Interviewer: The starting design is an 86-residue minibinder against the chemotaxis protein CheW from Myxococcota.

Target: MRHDNAIGKNMVGFMVGDTHYAVDILRVREIVNPLCVVSVPHCPTYVVGVADHRGQTIPVVDMHRRFGLQPAPDSRRSKWIIADASGVDVGLAVDSVTSVFGVASSDLRAPPTLAITSAARFIAGVASHEGSLVFLVDLDAIATDEDLAAPLVAALPSGGRE

Starting design: MMMYIEYLERMSKRYPDNEEFRELKKEFDELLEDFEEFWAEVEREGGPGKMSEEQEEIYEDYAEAFEMIHRKKLQLQIKYLDEEDQ

Computed backbone of the complex, before any changes:
Amino acid sequence: MRHDNAIGKNMVGFMVGDTHYAVDILRVREIVNPLCVVSVPHCPTYVVGVADHRGQTIPVVDMHRRFGLQPAPDSRRSKWIIADASGVDVGLAVDSVTSVFGVASSDLRAPPTLAITSAARFIAGVASHEGSLVFLVDLDAIATDEDLAAPLVAALPSGGRE
Amino acid sequence: MMMYIEYLERMSKRYPDNEEFRELKKEFDELLEDFEEFWAEVEREGGPGKMSEEQEEIYEDYAEAFEMIHRKKLQLQIKYLDEEDQ
């Protein structure tokens, strides 16, 4: 079965600005409404802060900032996608979540080398879904070794508890 | 696994006439029970590093089944999250 290379992927779709993105469903823990965020000093500008998700402190990434886009309009429809980025659970703050859908491997294309998209370095591929393009996000590129681990370390309960 | 249990129990309580949550929870509970029996046998026989080829195939079937439940759970979350805000 797996030897036949007819492998599809299930994806979670979401909007950032006017563009439709998706991530691998196997990397997604949960989709939630935004939680309370605590600011953390010295974190990257695209990290809003940290939140408690089911007893775990996670960093929250503003996807407009991460992609170098204009700030989002205030919206009650924004959601967080809780996902695994290089072994760290992170909240991805997005404008909306669209759907869960499948992408056949034969429909997956290499990412465009586009000078016109500020998110280009985070794109692992492109697919067509319901007549429009969806950009598949490389969650590991969203996380860098020094970018996401540092907020979690800074947010850990300090020795004050001990 | 506790994330699935908490979500489905909370949503079943909030929407008691909605069979989707109850049916998914039943499917999850049955799959988990079957998997736990299988995994107990794997552990008794020396752990995952000692699995036979047949056991590895069975494990992959469980993995696919859990992925389908995960997909269904996320679809429900997408469908009902705006109502949770209220």

How does it sit?

Designer: All structures and binding effects here come from prediction, not laboratory measurement. The binder's third helix lays L74, I78 and L81 along a largely hydrophobic target surface that includes I25, V28, I31, V32 and V97. Nearby, binder H70, K73 and Q77 hydrogen-bond to the target's backbone. The first helix reaches the target's charged R29, E30 and R54. This is our initial working design, the one each variant is built from and compared with.

Interviewer: How does R71S+D85Y fare against the target?

Designer: It is predicted to fare about equally, so neither swap stays. In the third helix, R71 hydrogen-bonds to target N10 and rests against I25 and V100, whereas serine only grazes the latter two. Y85 keeps aspartate's contact with target N33 but loses the hydrogen bond. Neither original side chain seems essential.

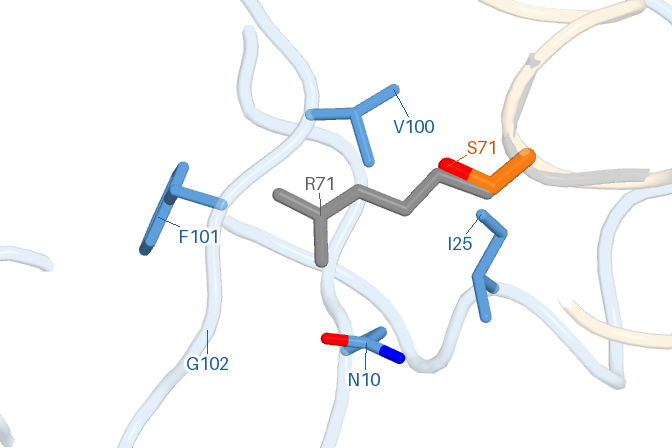
R71S near target N10, I25, V100, F101 and G102, with the old side chain gray, the new one orange and target residues blue. Each close-up shows one of several predicted models, with close polar atoms joined by dashes; only those that persist from model to model count as bonds in the text.

Interviewer: Would R71Y count as an affinity-maturing swap?

Designer: Yes, predicted affinity improves, and Y71 joins the working design. Tyrosine gives up the hydrogen bond to target N10 but still lies against N10, I25 and V100. It also reaches target F101 and bonds to the backbone of V100. A ring with a polar tip plausibly suits this mix of hydrophobic side chains and exposed backbone.

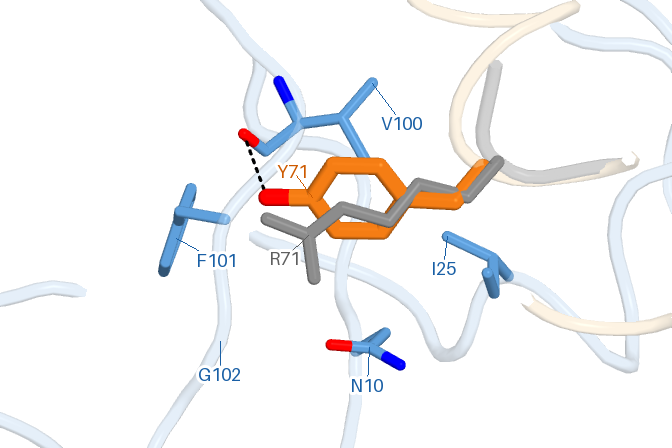
R71Y near target N10, I25, V100, F101 and G102.

Interviewer: Is the E6D+D85E variant a better binder than the working design?

Designer: No, they are predicted to be on par, and the working design stands. In the first helix, the shorter D6 preserves the salt bridge to target R54. E85 loses aspartate's hydrogen bond to target N33 and finds no lasting partner, apparently at little cost.

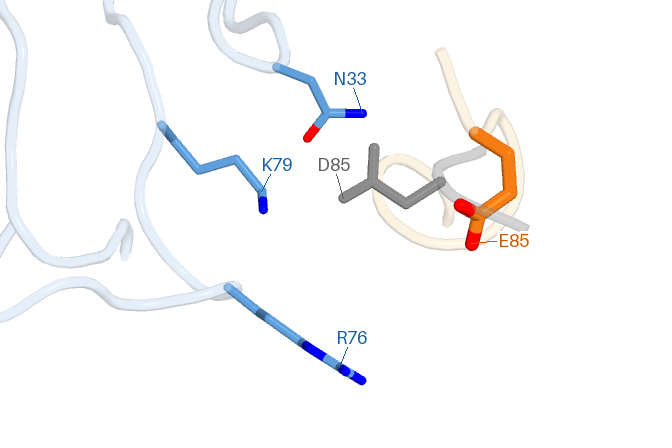
D85E near target N33, R76 and K79.

Interviewer: What does E6D alone do to recognition of the target?

Designer: Predicted recognition looks essentially the same, so E6 stays. Either acid pairs with target R54, suggesting that this salt bridge tolerates a change in reach. Binder M3 also loses contact with target E30, without evident harm.

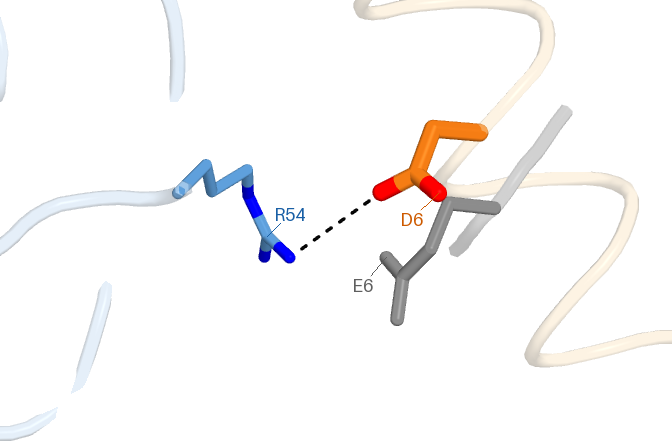
E6D near target R54.

Interviewer: Does H70N compromise recognition, or help it?

Designer: It severely compromises predicted recognition and is dropped. H70, in the third helix, sits against target I25 and hydrogen-bonds to the backbone of I25 and V28. Asparagine hardly reaches either. Other contacts go too: binder E67 with target N10, binder Y71 with target F101, and binder Q77 with target E30. The smaller polar side chain may leave this stretch poorly seated.

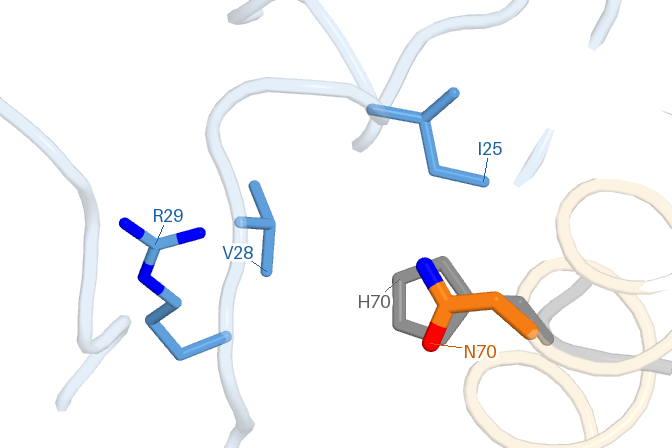
H70N near target I25, V28 and R29.

Interviewer: Does H70V+D82F undermine what the working design does well, or build on it?

Designer: It builds on it in the prediction, and both swaps carry forward. Valine loses histidine's hydrogen bonds but stays against target I25. Further along the helix, F82 gives up aspartate's salt bridge to target K79 and makes no stable contact.

The first helix changes partners too. Binder Y4 and Y7 meet target L26 and R29, respectively, and binder R14 approaches target R54. Binder M3 leaves target R29 and E30, and binder E6 loses its salt bridge. Given the asparagine result, packing at position 70 may matter more than hydrogen bonding, but neither swap can be credited alone.

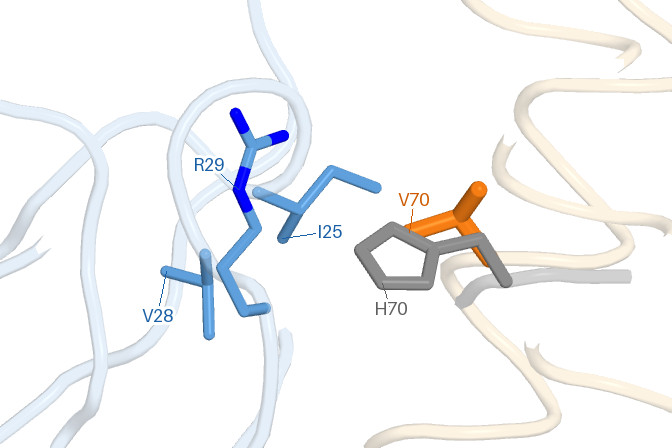
H70V near target I25, V28 and R29.

Interviewer: How does L81Q+D85Q fare?

Designer: It is predicted to fare far worse and is set aside. In the working design, L81 nestles against target I31, V32 and K79, while binder D85 touches target R76, makes a backbone hydrogen bond with it and pairs with K79. The variant has no reliable placement, so its contacts are unknown. Losing hydrophobic packing, the salt bridge or both could be responsible.

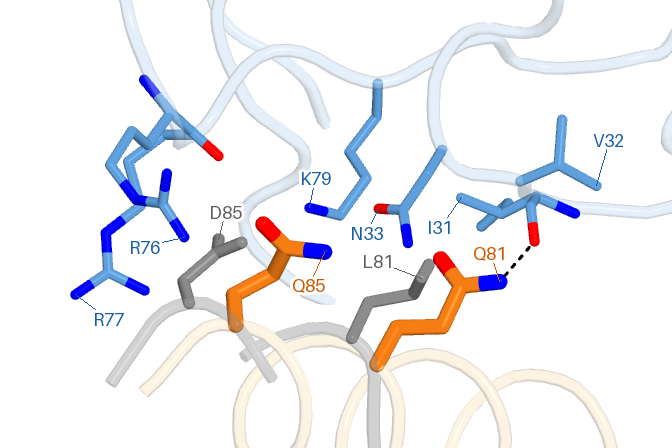
L81Q+D85Q near target I31, V32, N33, R76, R77 and K79.

Interviewer: Would R14K+F21L mature affinity?

Designer: No, it erodes predicted affinity, and neither swap stays. R14, in the first helix, lies against target R54 despite their shared positive charge, and lysine loses that contact. Position 21, in the second helix, has no lasting target contact with either side chain. Binder Y4 and Y7 lose their packing, while M3 returns to target R29 and binder R10 pairs with target E30 near R54. This rearrangement may be the cost, but the two swaps cannot be separated.

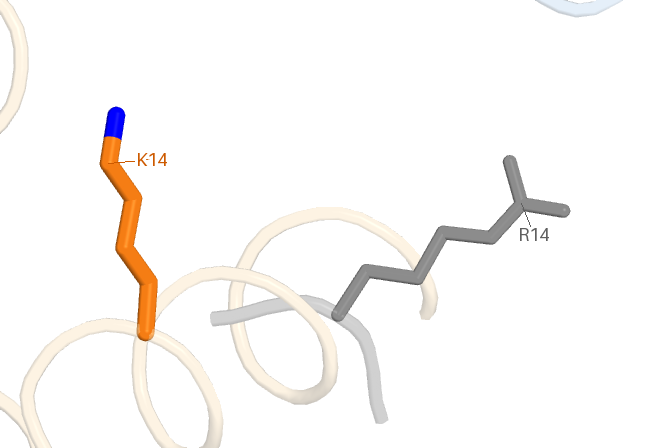
R14K, with the old binder laid onto the new pose and no target residue close enough to draw.

Interviewer: Is M3K+F66N a better binder than the working design?

Designer: No, it is expected to be a poorer binder and is dropped. M3 has no stable target contact in the working design. Lysine there forms a salt bridge with target D89 but also presses against the positive R29. Position 66, in the third helix, stays off the target either way. Binder Y4 and R14 lose their packing. Charge repulsion could contribute, as could losing phenylalanine's support within the binder.

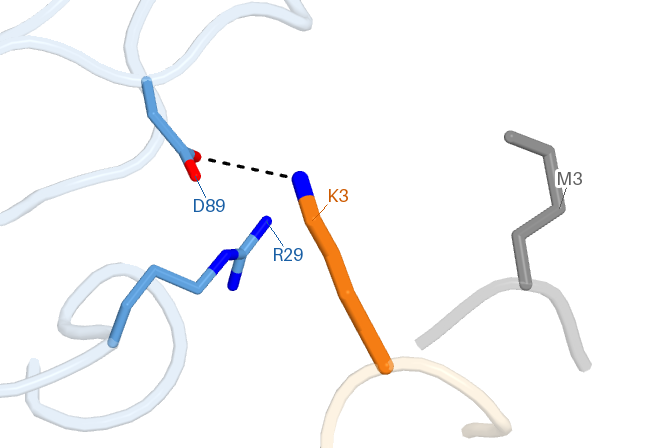
M3K near target R29 and D89, with the old binder laid onto the new pose.

Interviewer: How does Y7D affect recognition?

Designer: Predicted recognition suffers, so Y7 stays. This first-helix tyrosine rests against target R29, whereas aspartate sits near the negative E30. Binder M3 takes up contact with target R29, and binder R10 replaces R14 against target R54. Those contacts apparently cannot make up for trading an aromatic surface for a repelling charge.

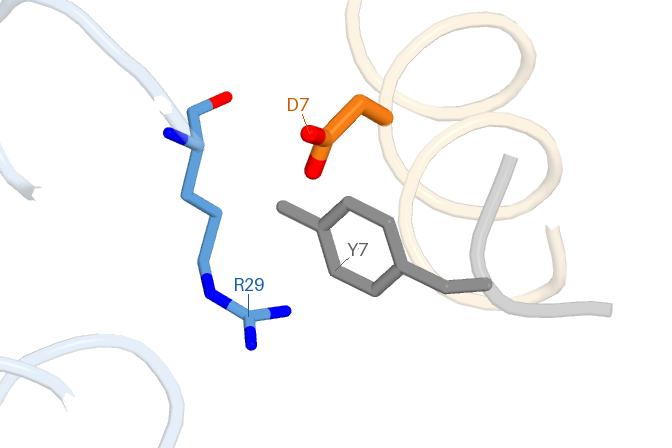
Y7D near target R29, with the old binder laid onto the new pose.

Interviewer: Does I78A help recognition, or compromise it?

Designer: It badly compromises modelled recognition and is not kept. I78, in the third helix, fits against target I31, V97 and S99. With alanine, no dependable bound arrangement emerges. A lone methyl group is probably too small to fill that space.

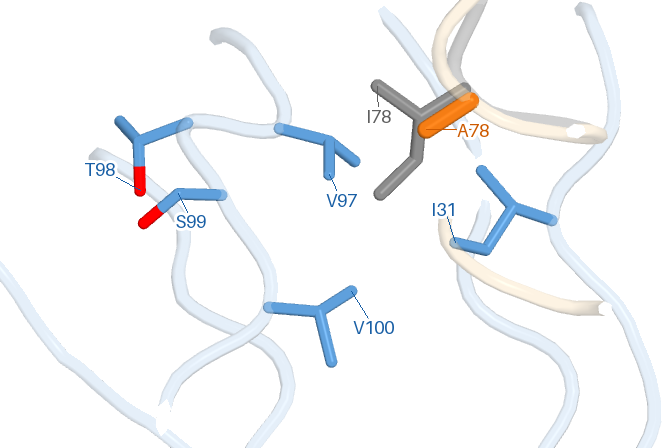
I78A near target I31, V97, T98, S99 and V100.

Interviewer: Does Q75E build on the working design, or undermine it?

Designer: It undermines predicted binding, so Q75 stays. Both side chains touch target V100 from the third helix, but the binder shifts. Its Y4 and Y7 lose their contacts, M3 meets target R29, and binder R10 pairs with target E30. A charge may be less welcome beside valine, though the local contacts alone do not explain the result.

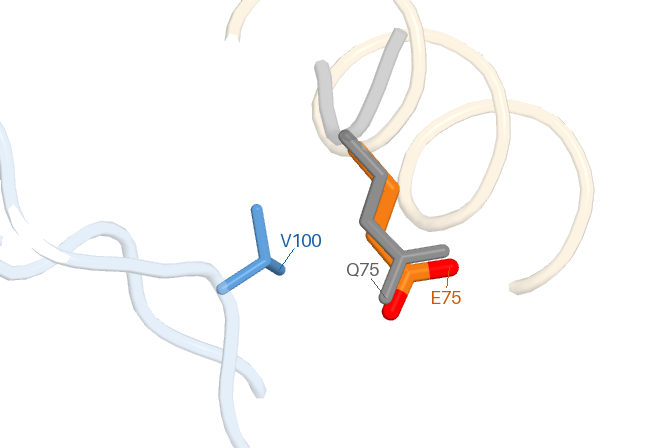
Q75E near target V100.

Interviewer: How does I78W fare against the target?

Designer: It fares far worse in the prediction, and I78 stays. Isoleucine's fit against target I31, V97 and S99 gives way to a binder that cannot be placed with confidence. Tryptophan is hydrophobic but much bulkier. Together with alanine, it suggests a site selective for size and shape.

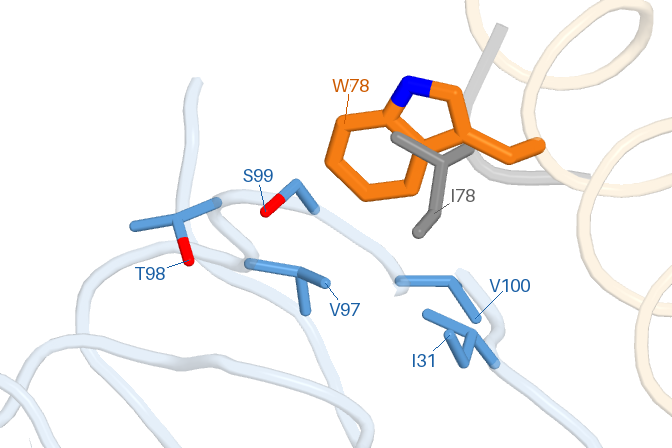
I78W near target I31, V97, T98, S99 and V100.

Interviewer: Would L81K be an affinity-maturing swap?

Designer: No, computed affinity erodes sharply, so L81 stays. No trustworthy pose remains to show lysine's contacts. It would bring a positive charge to where leucine meets the target's hydrophobic I31 and V32 and positive K79. A need for a nonpolar side chain would fit both this variant and the one containing L81Q.

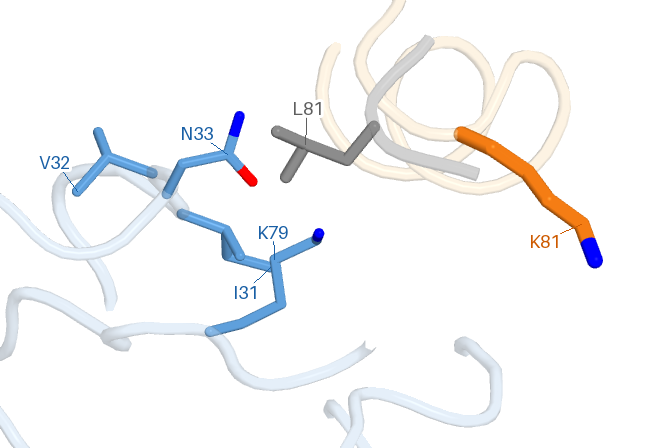
L81K near target I31, V32, N33 and K79.

Interviewer: Is the Q77E variant a better binder?

Designer: No, it is predicted to be a far poorer one and is dropped. Like glutamine, glutamate reaches from the third helix to touch target E30 and hydrogen-bond to the backbone of I31. However, it puts two negative charges side by side, which is the likely cost.

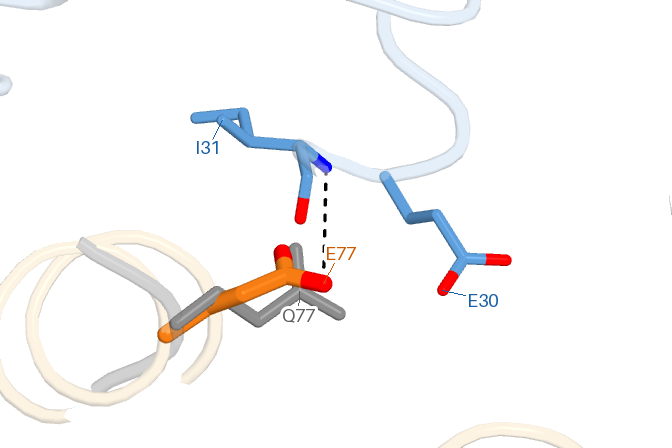
Q77E near target E30 and I31.

Interviewer: Which design comes out best overall?

Designer: The one carrying H70V+R71Y+D82F. It is predicted to bind far better than the starting design, with a confidently modelled interface.

Final design: MMMYIEYLERMSKRYPDNEEFRELKKEFDELLEDFEEFWAEVEREGGPGKMSEEQEEIYEDYAEAFEMIVYKKLQLQIKYLFEEDQ

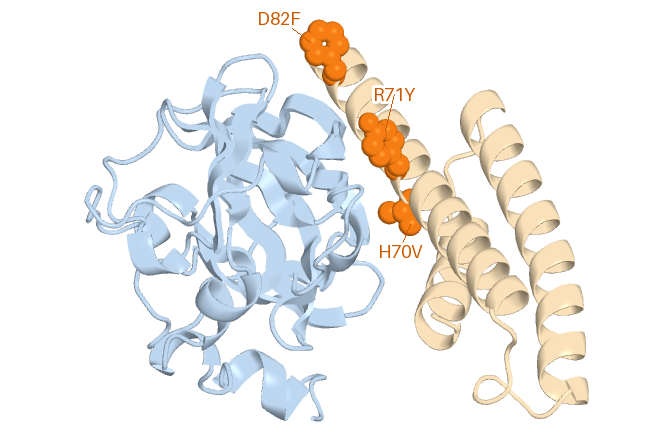
The whole final complex, with the target pale blue, the binder pale orange and the side chains changed by H70V+R71Y+D82F as orange spheres.

Interviewer: What does this target want from a binder?

Designer: The predictions favor a hydrophobic face on the third helix, with medium-sized nonpolar side chains at 78 and 81 against target I31, V32 and V97. Binder L74 belongs to that face, though no variant tests it. They also favor a side chain at 70 that packs against target I25, tyrosine at 71 to reach target V100 and F101, and neutral glutamines at 75 and 77. On the first helix, Y7 appears to add useful packing against target R29, while binder position 6 accepts either acid where tested.

The predictions argue against making binder position 78 tiny or bulky, putting a polar or charged residue at 81, or using asparagine at 70. They also disfavor an acid at 75, and at 7 or especially 77, where it faces target E30.